Client: My target is a diphosphoinositol-polyphosphate diphosphatase from a flowering plant, or possibly one domain of it: MGEEASIAIAAFVLQPPGAVVPPPNFAMVGCGLYRSGFPDAANFCFLTTLRLRSVLCLCPEPYPEENMEFLRENGIKLFQFGIDGCKEPFVDIPEETICEALEVVLDVRNHPLLIHCKRGKHRTGCIVGCLRKLQHWCLTSIFDEYHRFAAAKARVSDQRFIERFDVACMKISSAPFFS

My starting design is this antibody Fv: VH: QVQLVQSGAEVKKPGSSVKVSCKASGGTFGVYVVGWVRQAPGQGLEWVGSVVPNTGQANYARKFQGRVTITADKSSNIAYMELTSLRFEDTAVYYCARQHLGVFNSRKKKNDNYLDVWGQGTTVTVSS VL: QSALTQPPSASGSPGQSVTISCTGTYNYIGRYNGVSWYQQHAGKVPKLMIFEVSKRPSGVPDRFSGSKSGNTASLTVSGLQAEDEADYYCSSNDFTSPYLVFGGGTKLTVL

The two are predicted to dock like this:
């Protein structure tokens, strides 16, 4: 909230006509791949500029009707891989769900793609961290990126999950997903 | 209540091109994807590709990649499928249809992709 | 070869039940509920009969039902009537794929 609130306060005061507002914790993960917290109607104009083919949501709750209408109007496919947003020590990140979500992320036919959860920190940070592991980043760089977005809310359980994530669970034998 | 009305039958020579139109009446394409399916004489259904009318984004079956172009004109409420370098085996009825791309949901095991409203079909005959 | 395999034909007498199978892979059928079924009478346009494995659109009689077990989806037509004589196609996609795939079709004959 702090980083979003700081940016949003300035935007509210000085926002020009037709301004576009990114969703909270928004960033590029790679070419045609983005991350954020949960978008709302104030962000829809910004999202159209990304020309998204798909959205990958890590929240298990029913997707809000206003957001569904936006996705339908723009022909954007929604992939919902719900992961409960539990607090430590009750955090249980299902590896199989992350693997299935990564199958979607790695398929370039789904790009441009937005990955999001509620705040764009924990669940989003886990899947992006696992993606970096598939891309052969060292753990130091992976954890630096995780902390950039989770900040004061960083969790040991997320970092432990990323460290223990077994890339072999991904049946990556096809060149189309990496080319 | 939405109806899809396609352009009339075409007779074409090998090596030429055909462009089939599909207009929504009694409504608009709205938020739906427009899909294209063909059926050669005595054969089954074959998905050709689709287009999102609002963005112009298209997807093509691998078999047709490089020969097919699918477009939409949102303002006129018309979608088009153009197939080039026609061969005898492209003789078929070409259908447009409203394609429903539902939400994928891992927990509910939901993965909808289906065609609920079909145009009347356009017969394309390729002969010399 | 299609990713979805159907028998080329099926038959039954009026009043009986017939089941048409559609066999694919885990990714096309077993993993998620995305199978749909289409009926096509000779010379007519296809009509959606079943979506999401087992759901019927408005106007489709309840004697048409769908199910799946493992990597095989099934369309069951109970109380066969003469007008049920048609070609039947299943369709689905891999959950990551934007492509829609059809089975080869089954000609249902009412004896």
């Amino acid at each position: 909230m702090g980083e979003e609130a700081s940016i949003a306060i300035a935007a509210f005061v000085l926002q020009p006509p037709g301004a576009v507002v990114p969703p909270p914790n928004f960033a590029m993960v790679g070419c045609g791949l983005y991350r954020s917290g949960f978008p709302d109607a104030a962000n829809f104009c910004f999202l159209t500029t990304l020309r998204l083919r798909s959205v990958l949501c890590l929240c298990p709750e029913p997707y809000p009707e206003e957001n569904m209408e936006f996705l339908r109007e723009n022909g954007i496919k929604l992939f919902q891989f719900g992961i409960d947003g539990c607090k430590e020590p009750f955090v249980d990140i299902p590896e199989e769900t992350i693997c299935e979500a990564l199958e979607v992320v790695l398929d370039v036919r789904n790009h441009p793609l937005l990955i999001h959860c509620k705040r764009g920190k924990h669940r989003t940070g886990c899947i992006v961290g696992c993606l970096r592991k598939l891309q052969h980043w060292c753990l130091t760089s992976i954890f630096d990126e995780y902390h950039r977005f989770a900040a004061a809310k960083a969790r040991v359980s997320d970092q432990r999950f990323i460290e223990r994530f077994d890339v072999a669970c991904m049946k990556i034998s096809s060149a189309p997903f990496f080319s | 209540q939405v109806q899809l009305v396609q352009s009339g039958a075409e007779v074409k020579k090998p090596g030429s091109s055909v462009k089939v139109s599909c207009k929504a009446s009694g409504g608009t394409f709205g938020v739906y994807v427009v899909g294209w399916v063909r059926q050669a004489p005595g054969q089954g259904l074959e998905w050709v590709g689709s287009v999102v009318p609002n963005t112009g984004q298209a997807n093509y079956a691998r078999k047709f990649q490089g020969r097919v172009t699918i477009t939409a004109d949102k303002s006129s409420n018309i979608a088009y499928m153009e197939l080039t370098s026609l061969r005898f085996e492209d003789t078929a009825v070409y259908y447009c249809a409203r394609q429903h791309l539902g939400v994928f949901n891992s927990r509910k095991k939901k993965n909808d992709n289906y065609l609920d409203v079909w145009g009347q079909g356009t017969t394309v005959t390729v002969s010399s | 070869q299609s990713a979805l395999t159907q028998p080329p034909s099926a038959s039954g007498s009026p009043g009986q039940s017939v089941t048409i199978s559609c066999t694919g892979t885990y990714n096309y059928i077993g993993r998620y509920n995305g199978v749909s079924w289409y009926q096509q009478h000779a010379g007519k346009v296809p009509k959606l009969m079943i979506f999401e494995v087992s759901k019927r659109p408005s106007g489709v009689p309840d004697r048409f039902s769908g199910s799946k077990s493992g990597n095989t989806a099934s369309l069951t037509v109970s109380g066969l009537q003469a007008e049920d004589e048609a070609d039947y196609y299943c369709s689905s996609n891999d959950f990551t794929s934007p492509y829609l795939v059809f089975g080869g079709g089954t000609k249902l004959t009412v004896l």

Where do they meet?

Consultant: All structures and binding effects here are computed predictions, not measurements. Numbering runs sequentially along each chain rather than by an antibody scheme.

Heavy-chain CDR-H3 lies along the target's K77–Q80 strand and the loop after it. CDR-H1 and CDR-H2 cover target R72–G75, with CDR-H2 also reaching target R51 and R53. The light-chain loops meet the target's largely helical stretch from E100 to R109.

Client: Would you classify the heavy-chain F104R variant as affinity-enhancing, affinity-reducing, or neutral?

Consultant: Affinity-reducing, by a large predicted margin. Heavy-chain F104 pairs its backbone with target L78 and Q80 while its ring rests against target F79 and F81. With arginine, the complex cannot be modelled reliably, so the new contacts are unknown. A flexible, charged side chain is probably a poor partner for that aromatic patch.

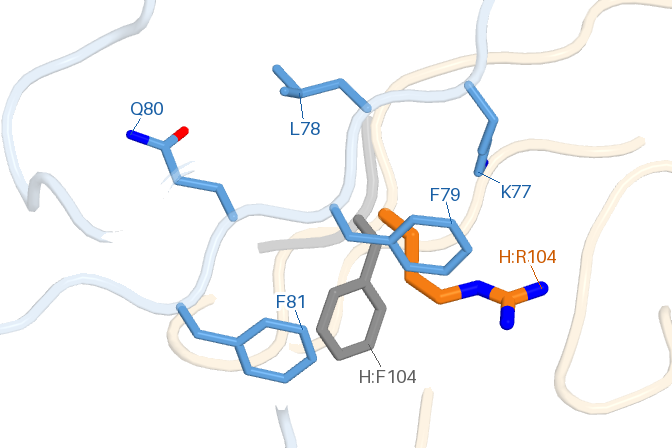
Heavy-chain F104R, with the old side chain in gray, the new one in orange and target K77–F81 in blue. Here and below, any dashes link polar atoms that lie close in one sampled model; the text goes by what most predictions agree on, which may be fewer bonds.

Client: Is heavy-chain Q99E harmful or helpful?

Consultant: Helpful, according to the prediction, so this becomes the best design so far. Neither glutamine nor glutamate keeps a contact with the target here. Elsewhere in CDR-H3, however, heavy-chain L101 now lies against target G75, and heavy-chain N111 and N113 gain hydrogen bonds to target K77. The glutamate may act indirectly by settling the loop into a better shape.

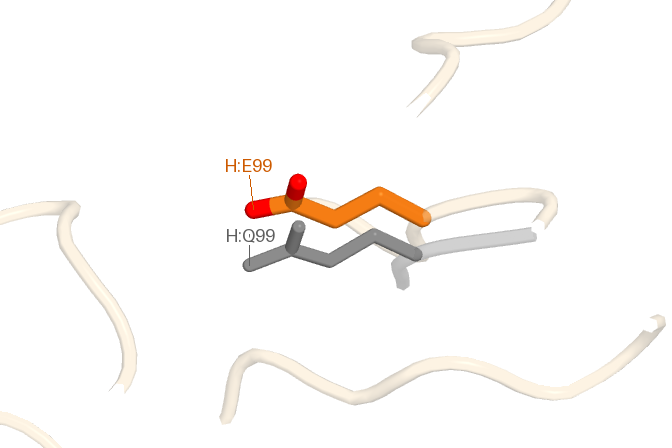
Heavy-chain Q99E, with no target residue near enough to show.

Client: With that carried forward, does heavy-chain V33I make this a better binder?

Consultant: No, predicted binding is about the same. Valine only grazes target G75, and so does isoleucine. The extra carbon seems to find nothing useful to touch, and valine stays.

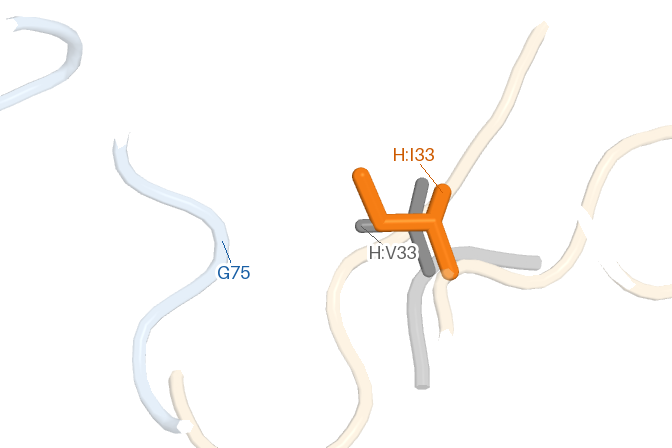
Heavy-chain V33I beside target G75.

Client: Is light-chain R31Y something I'd regret ordering, binding-wise?

Consultant: Probably; modelled binding gets worse. Light-chain R31 forms salt bridges with target E100 and E103. Tyrosine leans on target E100 and hydrogen-bonds to it, but offers no positive charge. Hydrogen bonds also disappear between light-chain Y32 and target E100, and between the heavy-chain T55 backbone and target R51, though heavy-chain Q57 gains contact with target R53. This acidic helix face appears to prefer an opposite charge.

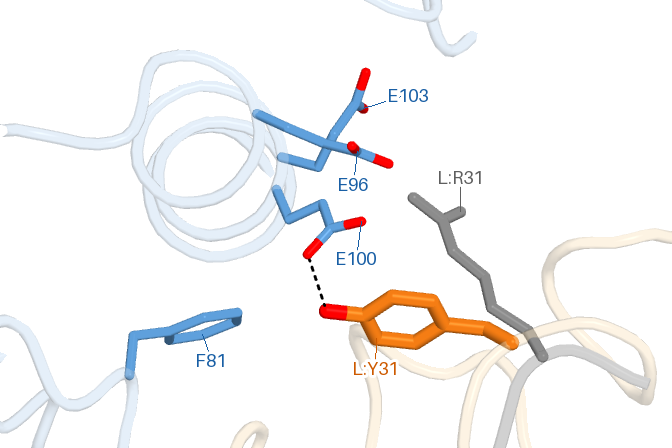
Light-chain R31Y with target F81, E96, E100 and E103.

Client: How would you classify the effect of heavy-chain F104D on affinity?

Consultant: Strongly affinity-reducing, in the prediction. Phenylalanine supplies ring packing alongside the backbone pairing, whereas the aspartate variant has no dependable bound arrangement to inspect. Aspartate is short and costly to withdraw from water. Taken with arginine, it suggests that target F79 and F81 welcome neither charge.

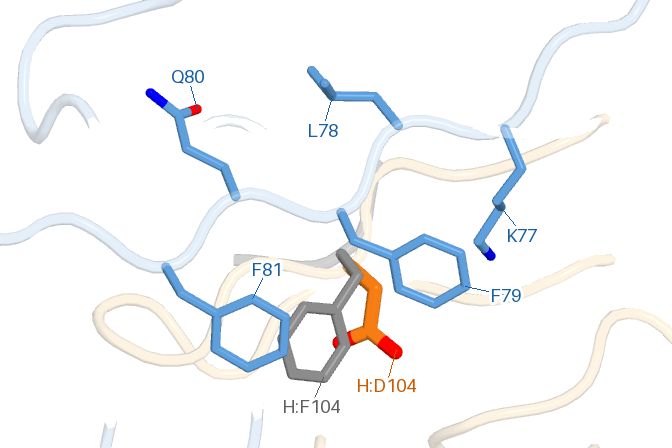
Heavy-chain F104D with target K77–F81.

Client: Does heavy-chain R107P help or harm?

Consultant: It harms predicted binding severely. Arginine forms a salt bridge with target D84 and a hydrogen bond to the backbone of target G82. Proline does neither and merely brushes target Q80. Neighbouring heavy-chain S106 also loses its side-chain hydrogen bond to that residue's backbone. Both the missing charge and proline's restricted backbone could contribute; this variant cannot separate them.

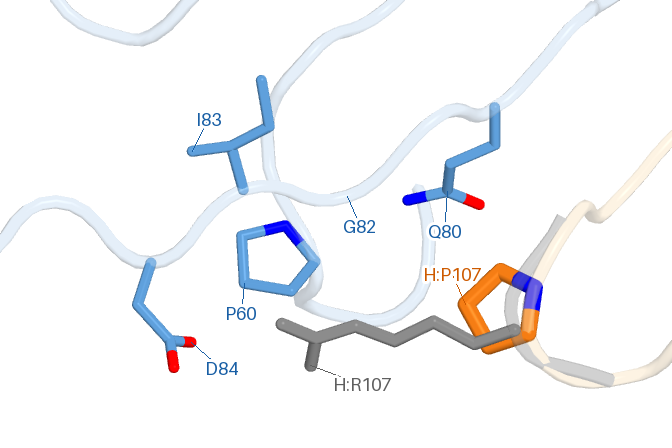
Heavy-chain R107P with target P60, Q80, G82, I83 and D84.

Client: Would heavy-chain N105F give me a better binder?

Consultant: No, a far worse one is predicted. Asparagine has only glancing contact with target Q80, while phenylalanine packs against it, so the contacts don't explain the drop. Perhaps a bulky ring between heavy-chain F104 and S106 makes their pairing with the target strand less favorable.

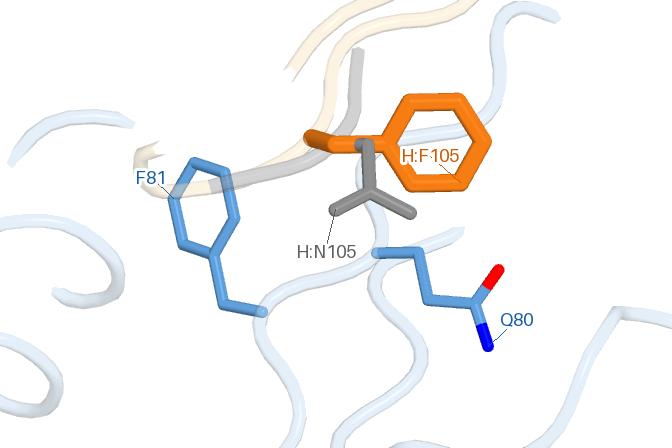
Heavy-chain N105F beside target Q80 and F81.

Client: Would I regret ordering heavy-chain V33Q?

Consultant: Not really; expected binding is essentially unchanged. Like valine, glutamine scarcely reaches target G75. Hydrogen bonds from the heavy-chain T55 backbone to target R51 and from heavy-chain N113 to target K77 drop out without evident cost. The position seems to tolerate both polar and nonpolar replacements, but neither displaces valine.

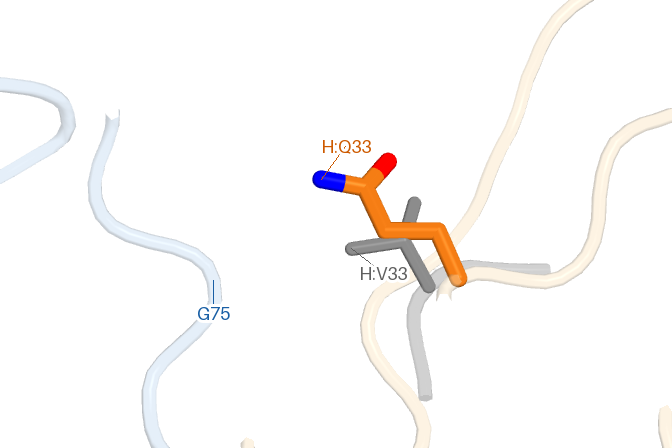
Heavy-chain V33Q beside target G75.

Client: Is the heavy-chain Q57R variant affinity-enhancing, affinity-reducing, or neutral?

Consultant: Neutral, as computed. Arginine keeps glutamine's hydrogen bond to the backbone of target R51, and its packing shifts from that residue to target R53. It also brings positive charge near both target arginines, and heavy-chain T55 loses its backbone hydrogen bond to target R51. The new packing may offset those drawbacks. Glutamine stays.

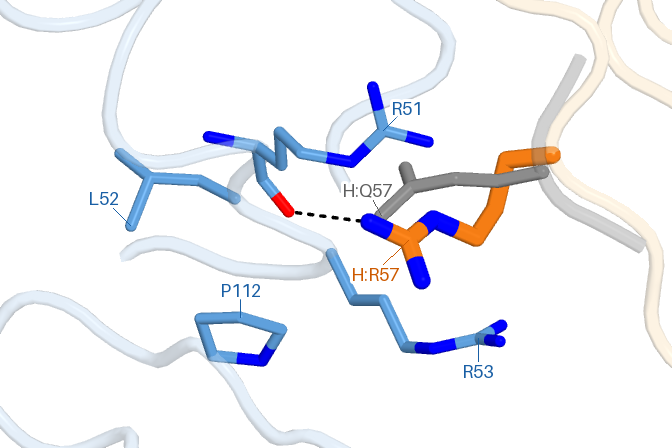
Heavy-chain Q57R with target R51, L52, R53 and P112.

Client: Is heavy-chain N111Y harmful or helpful?

Consultant: Harmful to predicted binding, apparently. Tyrosine hydrogen-bonds to target K77 just as asparagine does, but heavy-chain N113 and the backbone of heavy-chain G102 lose their hydrogen bonds to that lysine. The large ring plausibly disturbs the polar network around it.

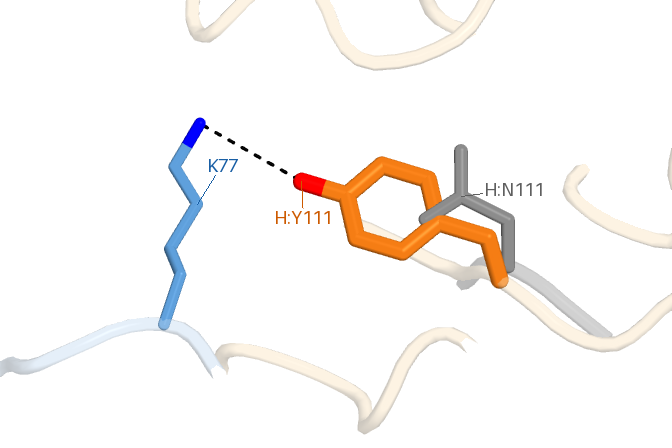
Heavy-chain N111Y beside target K77.

Client: Does light-chain T96Y make the antibody bind better?

Consultant: No, it is modelled as much the same, so threonine stays. Threonine sits against target E103, V104 and D107, hydrogen-bonding to D107 and, through its backbone, to target N110. Tyrosine gives up those hydrogen bonds, still touches target E103 and V104, and reaches target F79. It looks like an even trade of polar contacts for aromatic packing.

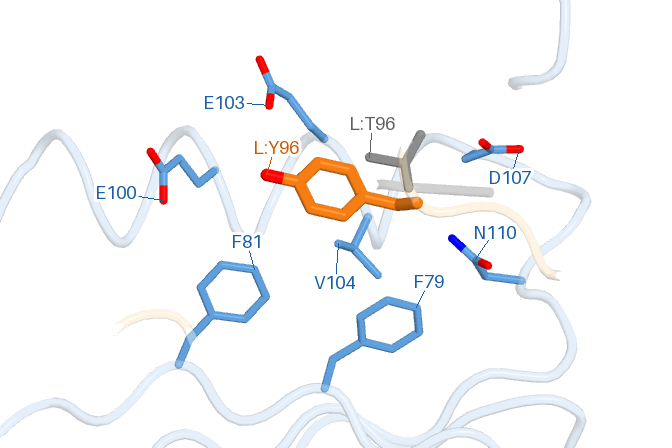
Light-chain T96Y with nearby target residues including F79, E103, V104, D107 and N110.

Client: Binding-wise, would I regret the heavy-chain N111D mutation?

Consultant: Not really; computed binding holds level. The hydrogen bond to target K77 becomes a salt bridge, while heavy-chain T55 loses contact with target N74. The cost of pulling water away from the charges may cancel their attraction. Asparagine stays, and the comparison with tyrosine suggests that small size matters more here than charge.

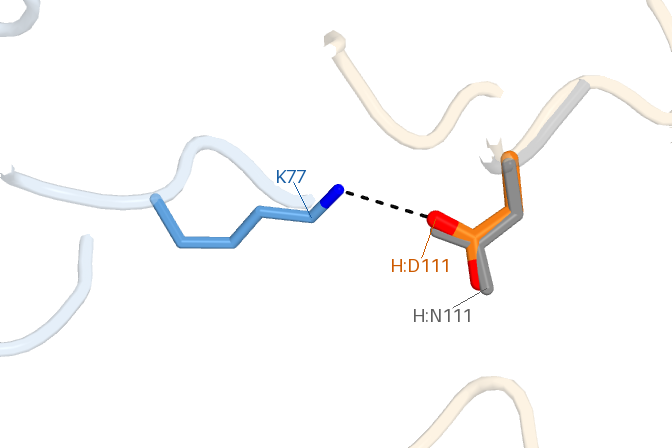
Heavy-chain N111D beside target K77.

Client: Which class does heavy-chain F104Y fall into: enhancing, reducing, or neutral?

Consultant: It is predicted to reduce affinity, though less drastically than the charged replacements. Tyrosine preserves both the backbone pairing with target L78 and Q80 and the packing against target F79 and F81, so the contacts leave the loss unexplained. Its hydroxyl may be unwelcome in a nonpolar setting, which would fit arginine and aspartate faring worse still.

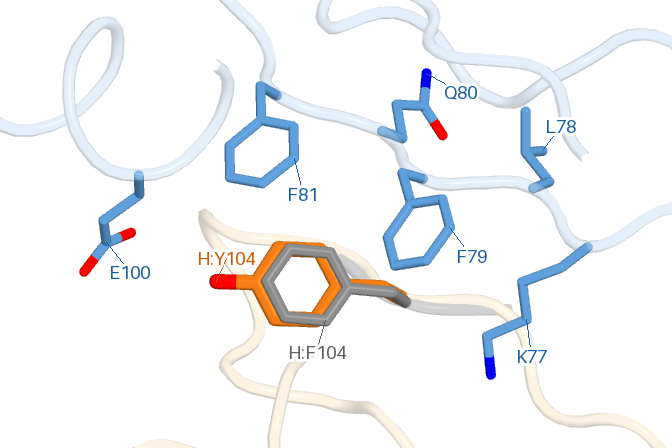
Heavy-chain F104Y with target K77–F81 and E100.

Client: Is heavy-chain P53L harmful or helpful?

Consultant: Helpful, by prediction, and it becomes the best design so far. Neither proline nor leucine holds a contact with the target. However, heavy-chain Y32 now rests against target R72 and E73, while heavy-chain T55 loses its packing against target N74. Removing proline's constraint may let CDR-H2 and the adjacent CDR-H1 settle differently.

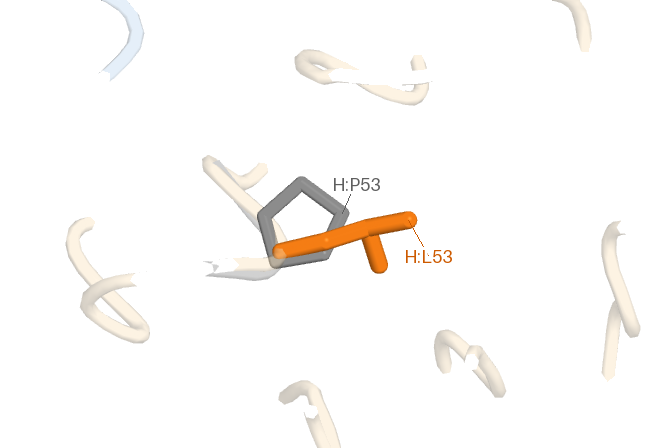
Heavy-chain P53L, with no target residue near enough to show.

Client: Which design comes out best overall?

Consultant: Heavy-chain Q99E+P53L, with the light-chain sequence unchanged. It is predicted to bind far better than the start, and its interface is modelled with confidence. Its sequence is: VH: QVQLVQSGAEVKKPGSSVKVSCKASGGTFGVYVVGWVRQAPGQGLEWVGSVVLNTGQANYARKFQGRVTITADKSSNIAYMELTSLRFEDTAVYYCAREHLGVFNSRKKKNDNYLDVWGQGTTVTVSS VL: QSALTQPPSASGSPGQSVTISCTGTYNYIGRYNGVSWYQQHAGKVPKLMIFEVSKRPSGVPDRFSGSKSGNTASLTVSGLQAEDEADYYCSSNDFTSPYLVFGGGTKLTVL

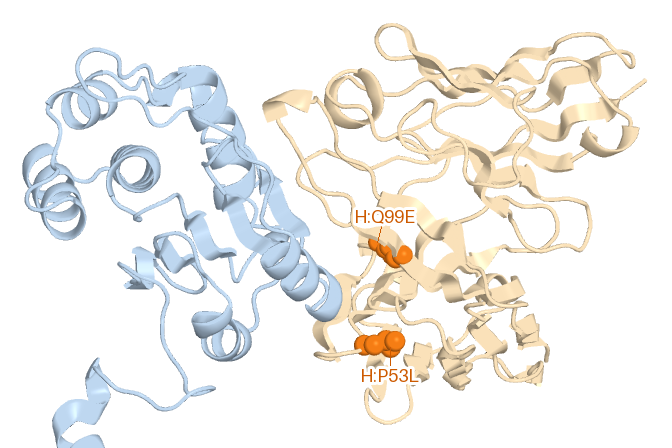
The whole final complex, with the target in pale blue, the antibody in pale orange and the side chains of heavy-chain Q99E+P53L as orange spheres.

Client: So what does this target want from a binder?

Consultant: The predictions favor a CDR-H3 that pairs with the target strand through the backbones of heavy-chain F104 and S106, with a plain phenylalanine ring against target F79 and F81. They favor arginine facing the acidic patches: heavy-chain R107 for target D84, and light-chain R31 for target E100 and E103. Beside target K77, they favor a small polar side chain, asparagine or aspartate, at heavy-chain 111.

They disfavor charge or a hydroxyl at heavy-chain 104, proline at heavy-chain 107, and the bulky aromatics tried at heavy-chain 105, heavy-chain 111 and light-chain 31. Heavy-chain 33 and 57 and light-chain 96 accept the replacements tried, without benefit. The predicted gains come from heavy-chain E99 and L53, which make no lasting target contact themselves and probably help position the residues that do.